Side-chain substitutions in a minibinder against a Flavobacteriaceae ester cyclase

The starting design is a helical minibinder of 75 residues that rests its first two helices against the β-strands of an ester cyclase from Flavobacteriaceae. All structures and binding outcomes described here are computed, and none has been measured.

Target sequence: METTVENNKQILKRLIDEAFNKRNLEILEEVLHPEFINHQEVFPLEAKKGPDVFRELYSKFFEIFPDVQAEYHHIIAEVDYVMARDTITGTNNGELMGNPPTGKEVAFEVFHLYRIKDGKLIERWGLTDDLGLMKQLGVINE

Starting design: SNYRPILNFALEILENADISDDLITLALSMLHKAAKQYKFTKEERDRVRRALEKNSKVDPKLQKEIIEAMEKLAQ

Here is the predicted structure of the unmutated complex.
Amino acid sequence: METTVENNKQILKRLIDEAFNKRNLEILEEVLHPEFINHQEVFPLEAKKGPDVFRELYSKFFEIFPDVQAEYHHIIAEVDYVMARDTITGTNNGELMGNPPTGKEVAFEVFHLYRIKDGKLIERWGLTDDLGLMKQLGVINE
Amino acid sequence: SNYRPILNFALEILENADISDDLITLALSMLHKAAKQYKFTKEERDRVRRALEKNSKVDPKLQKEIIEAMEKLAQ
Repeated sequence: METTVENNKQILKRLIDEAFNKRNLEILEEVLHPEFINHQEVFPLEAKKGPDVFRELYSKFFEIFPDVQAEYHHIIAEVDYVMARDTITGTNNGELMGNPPTGKEVAFEVFHLYRIKDGKLIERWGLTDDLGLMKQLGVINE
Repeated sequence: SNYRPILNFALEILENADISDDLITLALSMLHKAAKQYKFTKEERDRVRRALEKNSKVDPKLQKEIIEAMEKLAQ
């Protein structure tokens, strides 16, 4: 029998492995709550709530980085929260942070914190290594 | 702003004396990345200093790096 902690980890693993890495966006309704909110404003999006937030966000990611993949290094769950640190790798093939495509390969860390409600991800906070990413893209020195 | 829940989560981990080394390492990494990218309020900076000084598991070199990054953006 899996614990609530292990179940919460599996929800996040499915999001990463199936939706993001395999582009299987139909699973978003299975893992994201209808009231889902992402508090990290990565791109301007039309969708503001629910699984459509990530459908739009991931689609933009796949356009900018057609080969994008995420590798999670550590998943921690506590009560109704699950958190991951992962590395995003990809080749910059679209506009990013107001800069034209660079054609450069990047690898950058993201920290994700999710709240779980009714067995689904309902809130997200994130922290991207923006400085490291901008350096790799060559849009800032160092 | 977007950073505060992650900052608060990291600080709660660091403020707890009975936290595993793995969680502390993750919390320090999150805090360091946030300190390099976001200007914390004075209250947040004071809490960061206290959390780092109170937690005996924090490497002093990393403590110094985090405080310096935080202060650089505060000026």

On binder helix 1, P5 lies against target W125, I6 against W125, G126 and L127, and F9 against M83 and L113. On helix 2, L23, L26, S29 and M30 cover a largely nonpolar patch formed by target I76, M83, R85 and F111. Binder K33 lies across target F111 and D129 and forms a salt bridge with E109. Beyond it, binder A34 and Y38 touch target L127, while binder Q37 hydrogen-bonds to the target backbone at T128, D130 and L131. Each mutant is made from, and compared with, the best design so far, called the parent.

1. D22→L + Y38→S weakens predicted binding. In the parent, D22 on helix 2 only grazes target H74, and loop residue Y38 rests on target L127. Losing the aromatic ring is a plausible cause, but the mutant cannot be placed reliably on the target, and neither substitution is tested alone.

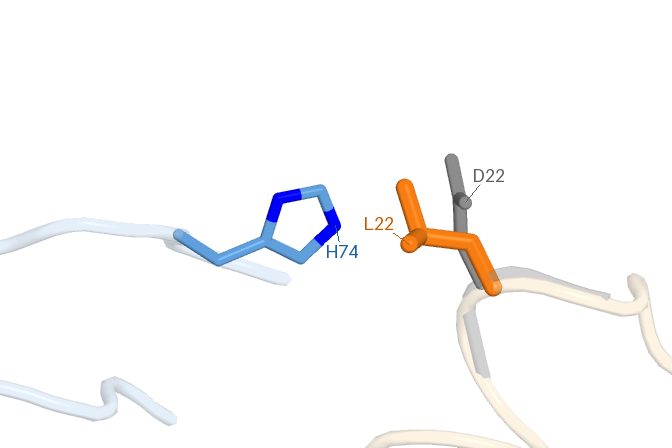
D22→L overlaid on the parent's pose near target H74, with the old side chain gray, the new one orange and the target blue. Here and below, any dashes link polar atoms that lie close in one sampled model; the discussion ignores those that don't recur across predictions.

2. Predicted binding is weaker with Q37→R. The glutamine amide on helix 2 hydrogen-bonds to the backbone of target T128, D130 and L131. Arginine is longer and its side chain cannot accept hydrogen bonds, so it may fail to reproduce this arrangement, although the mutant's position is too uncertain to tell.

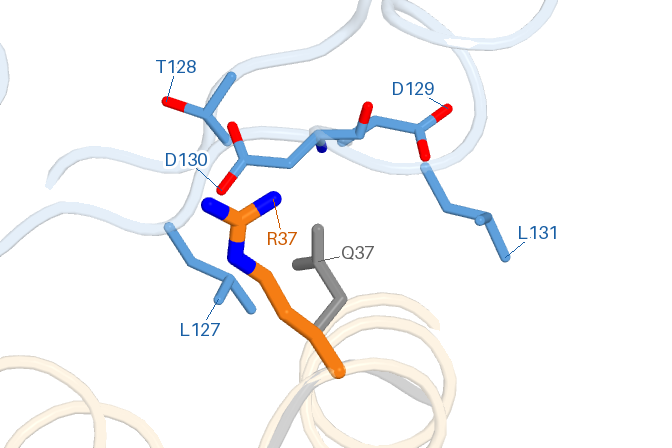
Q37→R overlaid on the parent's pose, beside target L127 through L131.

3. I6→Y, on helix 1, also gives weaker predicted binding. Isoleucine fits against target W125, G126 and L127, where a large ring with a polar tip may be hard to accommodate. There is no dependable model of the new contacts, and the starting design remains the parent.

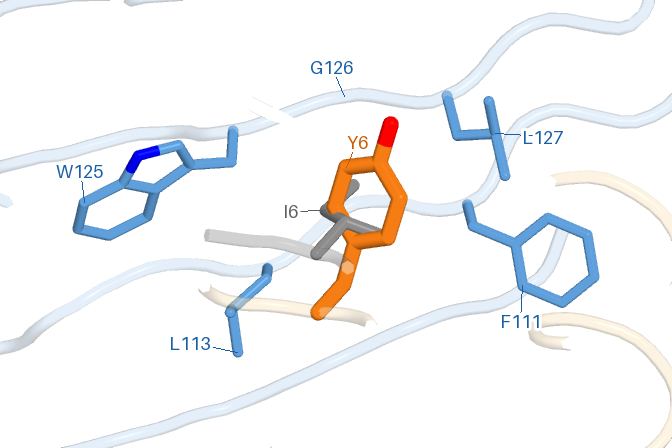
I6→Y with target F111, L113, W125, G126 and L127.

4. K33→L strengthens predicted binding. This helix 2 position gives up its salt bridge to target E109, keeps its contacts with F111 and D129, and gains one with L127. Covering the nonpolar F111 and L127 with leucine appears to be worth more than the charge pair. The mutant becomes the parent.

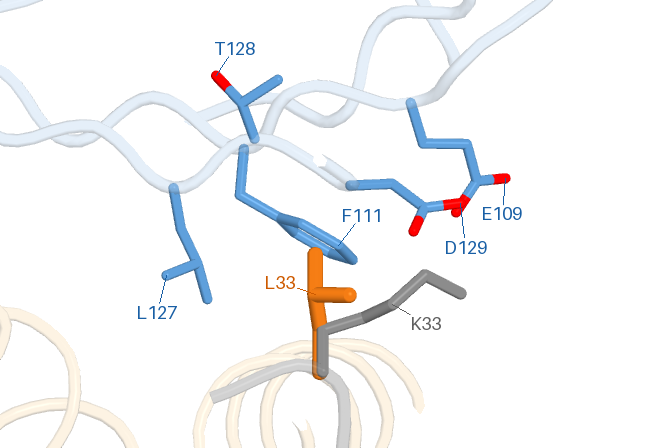
K33→L with target E109, F111, L127 and D129.

5. S29→W leaves predicted binding about the same. Serine on helix 2 touches target F111, whereas tryptophan also reaches H74 and R85. The broader contact brings no evident benefit, and the substitution is not kept.

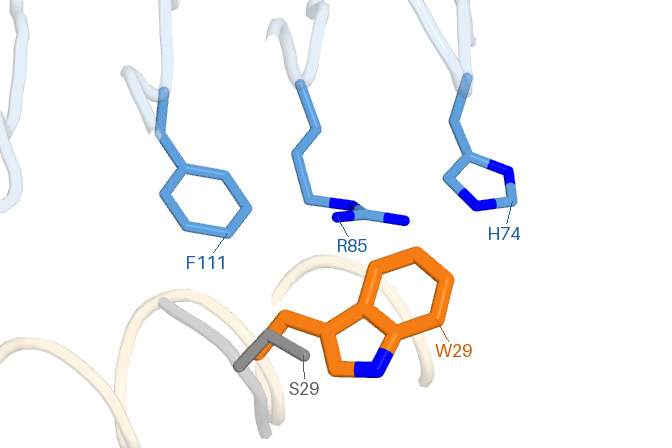
S29→W with target H74, R85 and F111.

6. With L33→Y + A34→I, predicted binding is much weaker. In the parent, L33 fits against target F111, L127 and D129, while its neighbour A34 just reaches L127. Enlarging both may crowd this end of helix 2 off the target, but the mutant has no reliable placement and the two effects cannot be separated.

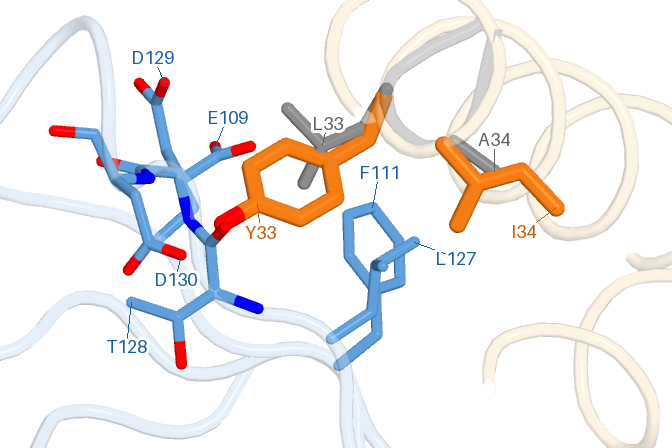
L33→Y + A34→I overlaid on the parent's pose, near target E109, F111 and L127 through D130.

7. S1→H makes no appreciable difference to predicted binding. The binder's first residue exchanges a glancing contact with target Q40 for one with H39, and binder I6 loses touch with target L113. Neither terminal side chain appears to contribute much, and the parent stands.

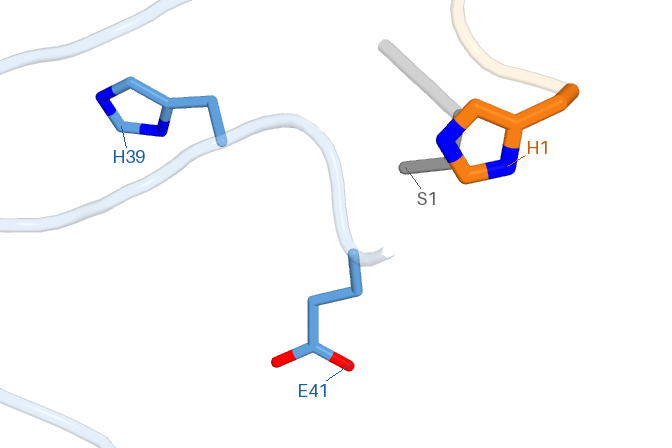
S1→H with target H39 and E41.

8. Predicted binding is essentially unchanged by L23→F + S29→E, both on helix 2. Phenylalanine keeps the contact with target I76 and adds E78, while glutamate stays against target F111 and forms a salt bridge with R85. The cost of stripping water from the charges may offset their attraction, or the substitutions may cancel. Neither is retained.

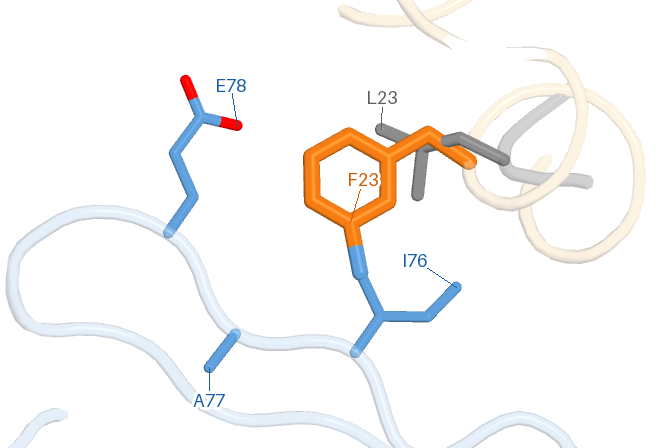
L23→F with target I76, A77 and E78.

9. I6→A + F9→I yields stronger predicted binding. On helix 1, position 6 goes from touching target L113, W125 and L127 to touching only L127, and position 9 shifts from M83 and L113 to L113 and W125. Binder P5 moves from target W125 to H39, and binder Y38 leaves target L127. Meanwhile, binder S20 gains a hydrogen bond to target E78, and binder D22 meets target I76. These scattered changes suggest that smaller side chains let the whole binder settle differently, though neither substitution can be credited alone. Both are carried forward.

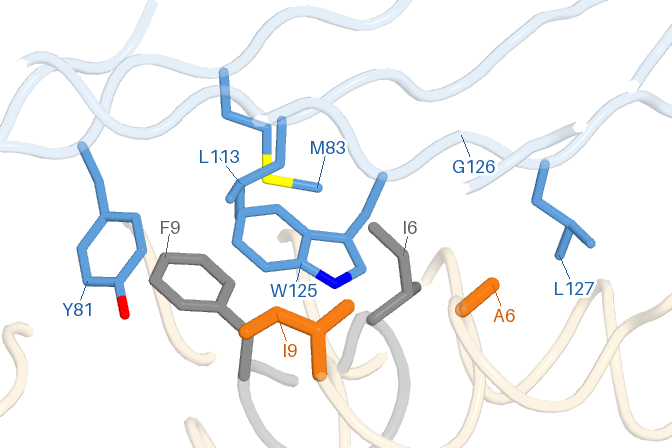
I6→A + F9→I with target Y81, M83, L113, W125 and L127.

10. Predicted binding is stronger with N55→H. Neither side chain at this helix 3 position makes a lasting contact with the target, and binder P5 loses its packing against target H39. The contacts do not explain the gain. H55 passes into the new parent.

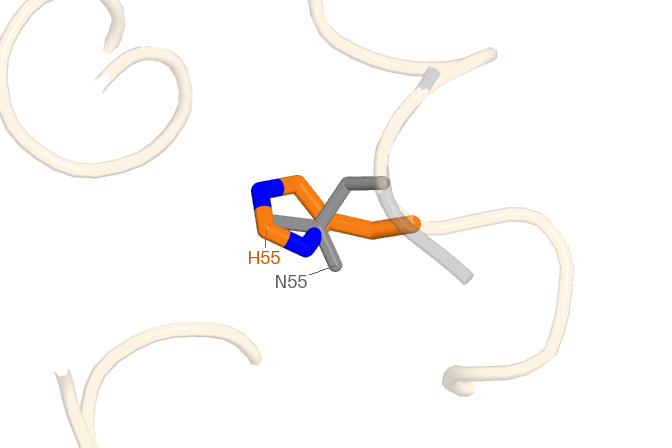
N55→H with the old binder overlaid on the new pose, and no target residue near enough to draw.

11. P5→L + S20→R greatly weakens predicted binding. On helix 1, leucine rests against target W125, which proline only brushed. In the binder loop, however, S20 hydrogen-bonds to target E78 through both backbone and side chain, whereas arginine merely skims I76. Binder L23 also loses contact with E78. Release of this loop anchor is a likely cause, although replacing the proline may contribute.

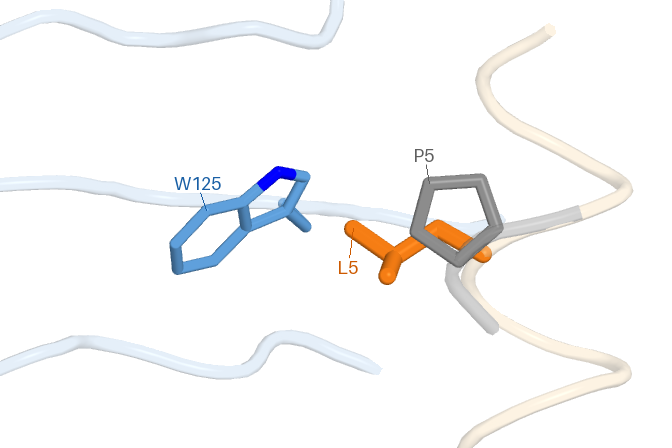
P5→L beside target W125, with the old binder overlaid on the new pose.

12. The I19→T + M30→F mutant has weaker predicted binding. Loop position 19 loses a marginal contact with target E78. On helix 2, methionine touches target F111, while phenylalanine also reaches H112, L113, G126 and L127. Binder P5 regains target H39, but binder S20 loses its backbone hydrogen bond to E78, and binder L26 leaves target I76. The rigid ring may gain its contacts by displacing neighbouring parts of the interface, though T19 could equally disturb the loop.

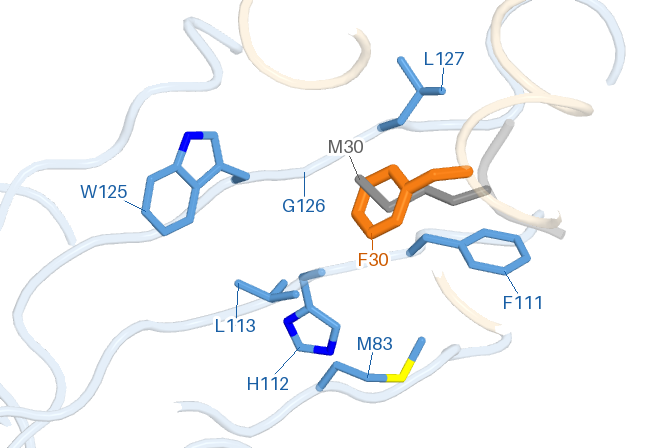
M30→F with target M83, F111, H112, L113, G126 and L127.

13. A17→L has little effect on predicted binding. This is consistent with a binder loop position where neither alanine nor leucine engages the target persistently, and the parent keeps alanine.

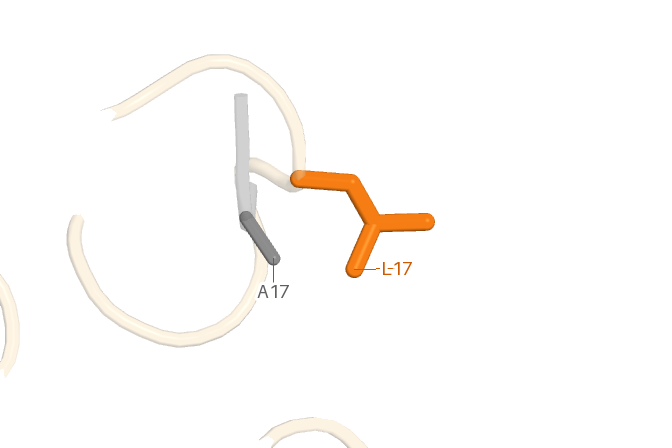
A17→L, with no target residue close enough to be shown.

14. Predicted binding becomes far weaker with M30→Y + Y38→N. Tyrosine at binder position 30 keeps target F111, adds M83 and H112, and hydrogen-bonds to the backbone of H112, L113 and W125. Asparagine at loop position 38 loses the hydrogen bond that the parent's Y38 now makes to target D130. That loss, the cost of burying a bulky polar ring, or both may outweigh the new bonds.

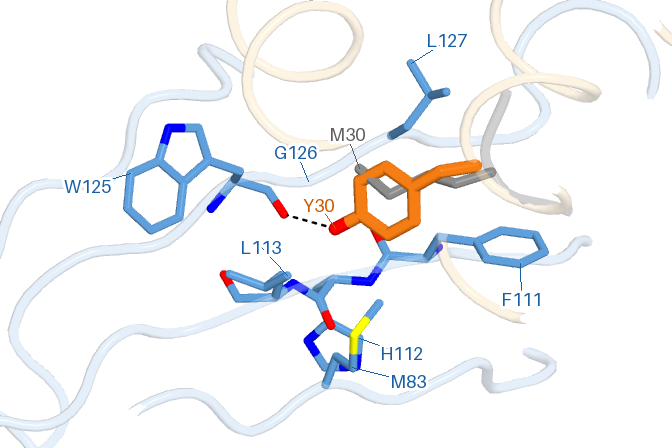
M30→Y with target M83, F111, H112, L113 and W125.

15. A27→L + L31→I makes predicted binding stronger. Neither helix 2 position holds a steady target contact in the parent. L27 now reaches target M83, while I31 stays off the interface. Binder I13 also gains contact with target Y81, and binder A34 with target L127. Filling nonpolar space beside M83 is a reasonable explanation, but I31 could act through the binder's own packing. The pair is carried forward.

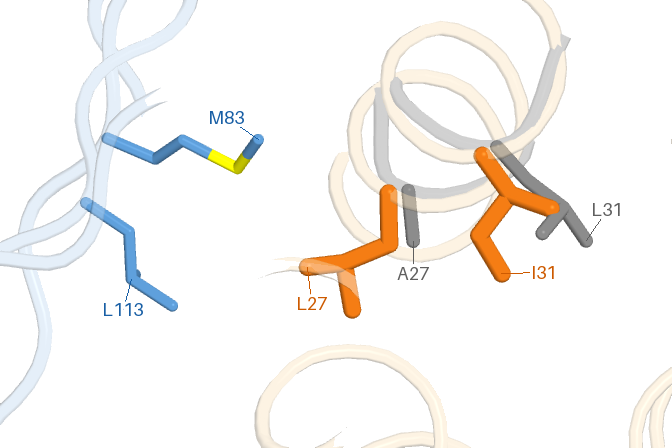
A27→L + L31→I with target M83 and L113.

16. A6→V + L23→Q results in much weaker predicted binding. Valine on helix 1 keeps target L127 and adds W125, but binder I9 loses target L113. Glutamine on helix 2 stays against target I76 and E78 and hydrogen-bonds to the latter, yet gives up leucine's contact with M83. Binder S20 loses its hydrogen bonds to E78. Glutamine may compete for that carboxylate, and valine may shift helix 1; their shares of the loss are unresolved.

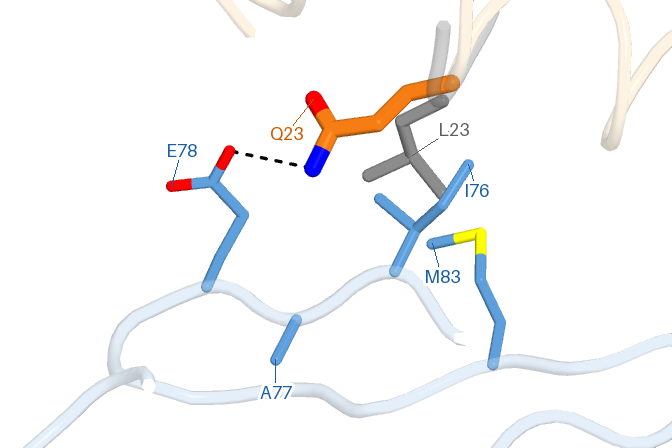
L23→Q with target I76, A77, E78 and M83.

The best design overall is mutant 15, which carries I6→A + F9→I + A27→L + L31→I + K33→L + N55→H. Its predicted binding is far stronger than that of the starting design, and its interface is modelled with confidence.

Final design: SNYRPALNIALEILENADISDDLITLLLSMIHLAAKQYKFTKEERDRVRRALEKHSKVDPKLQKEIIEAMEKLAQ

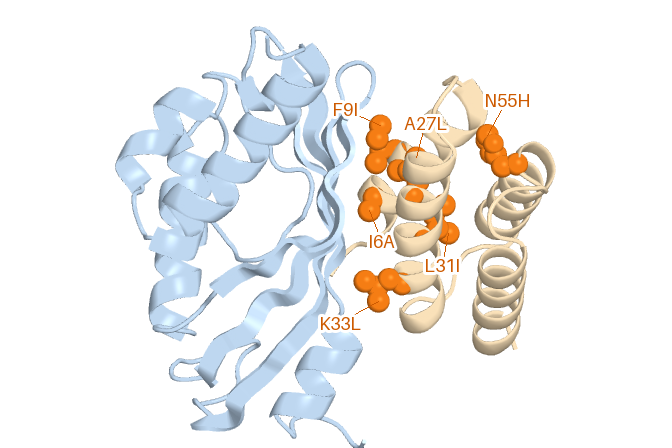
The final complex, with the target pale blue, the binder pale orange and the side chains that differ from the start shown as orange spheres.

Against this target, the predictions favor an aliphatic face laid over the strand residues I76, M83, F111 and L127. Binder helix 2 supplies it through L23, L26, L27, M30, L33 and A34. The clearest evidence is at position 33, where leucine alone outperforms a salt-bridging lysine. On helix 1, the smaller pair A6 and I9 is favored over target L113, W125 and L127, with binder I13 reaching target Y81. Hydrogen bonds flank this nonpolar centre: binder S20 holds target E78 at one end, while at the other Q37 holds the target backbone and Y38 meets target D130. Histidine is favored at binder position 55, for reasons the interface does not reveal.

The predictions disfavor tyrosine at binder position 6 and arginine at 37. With less certainty, because the substitutions come in pairs, they also disfavor aromatic rings at 30 and 33, a larger residue at 34, glutamine at 23, and the replacement of S20 or Y38. Extra contacts at position 29 bring no evident gain, and new contacts elsewhere go with weaker predicted binding when the flanking hydrogen bonds are lost.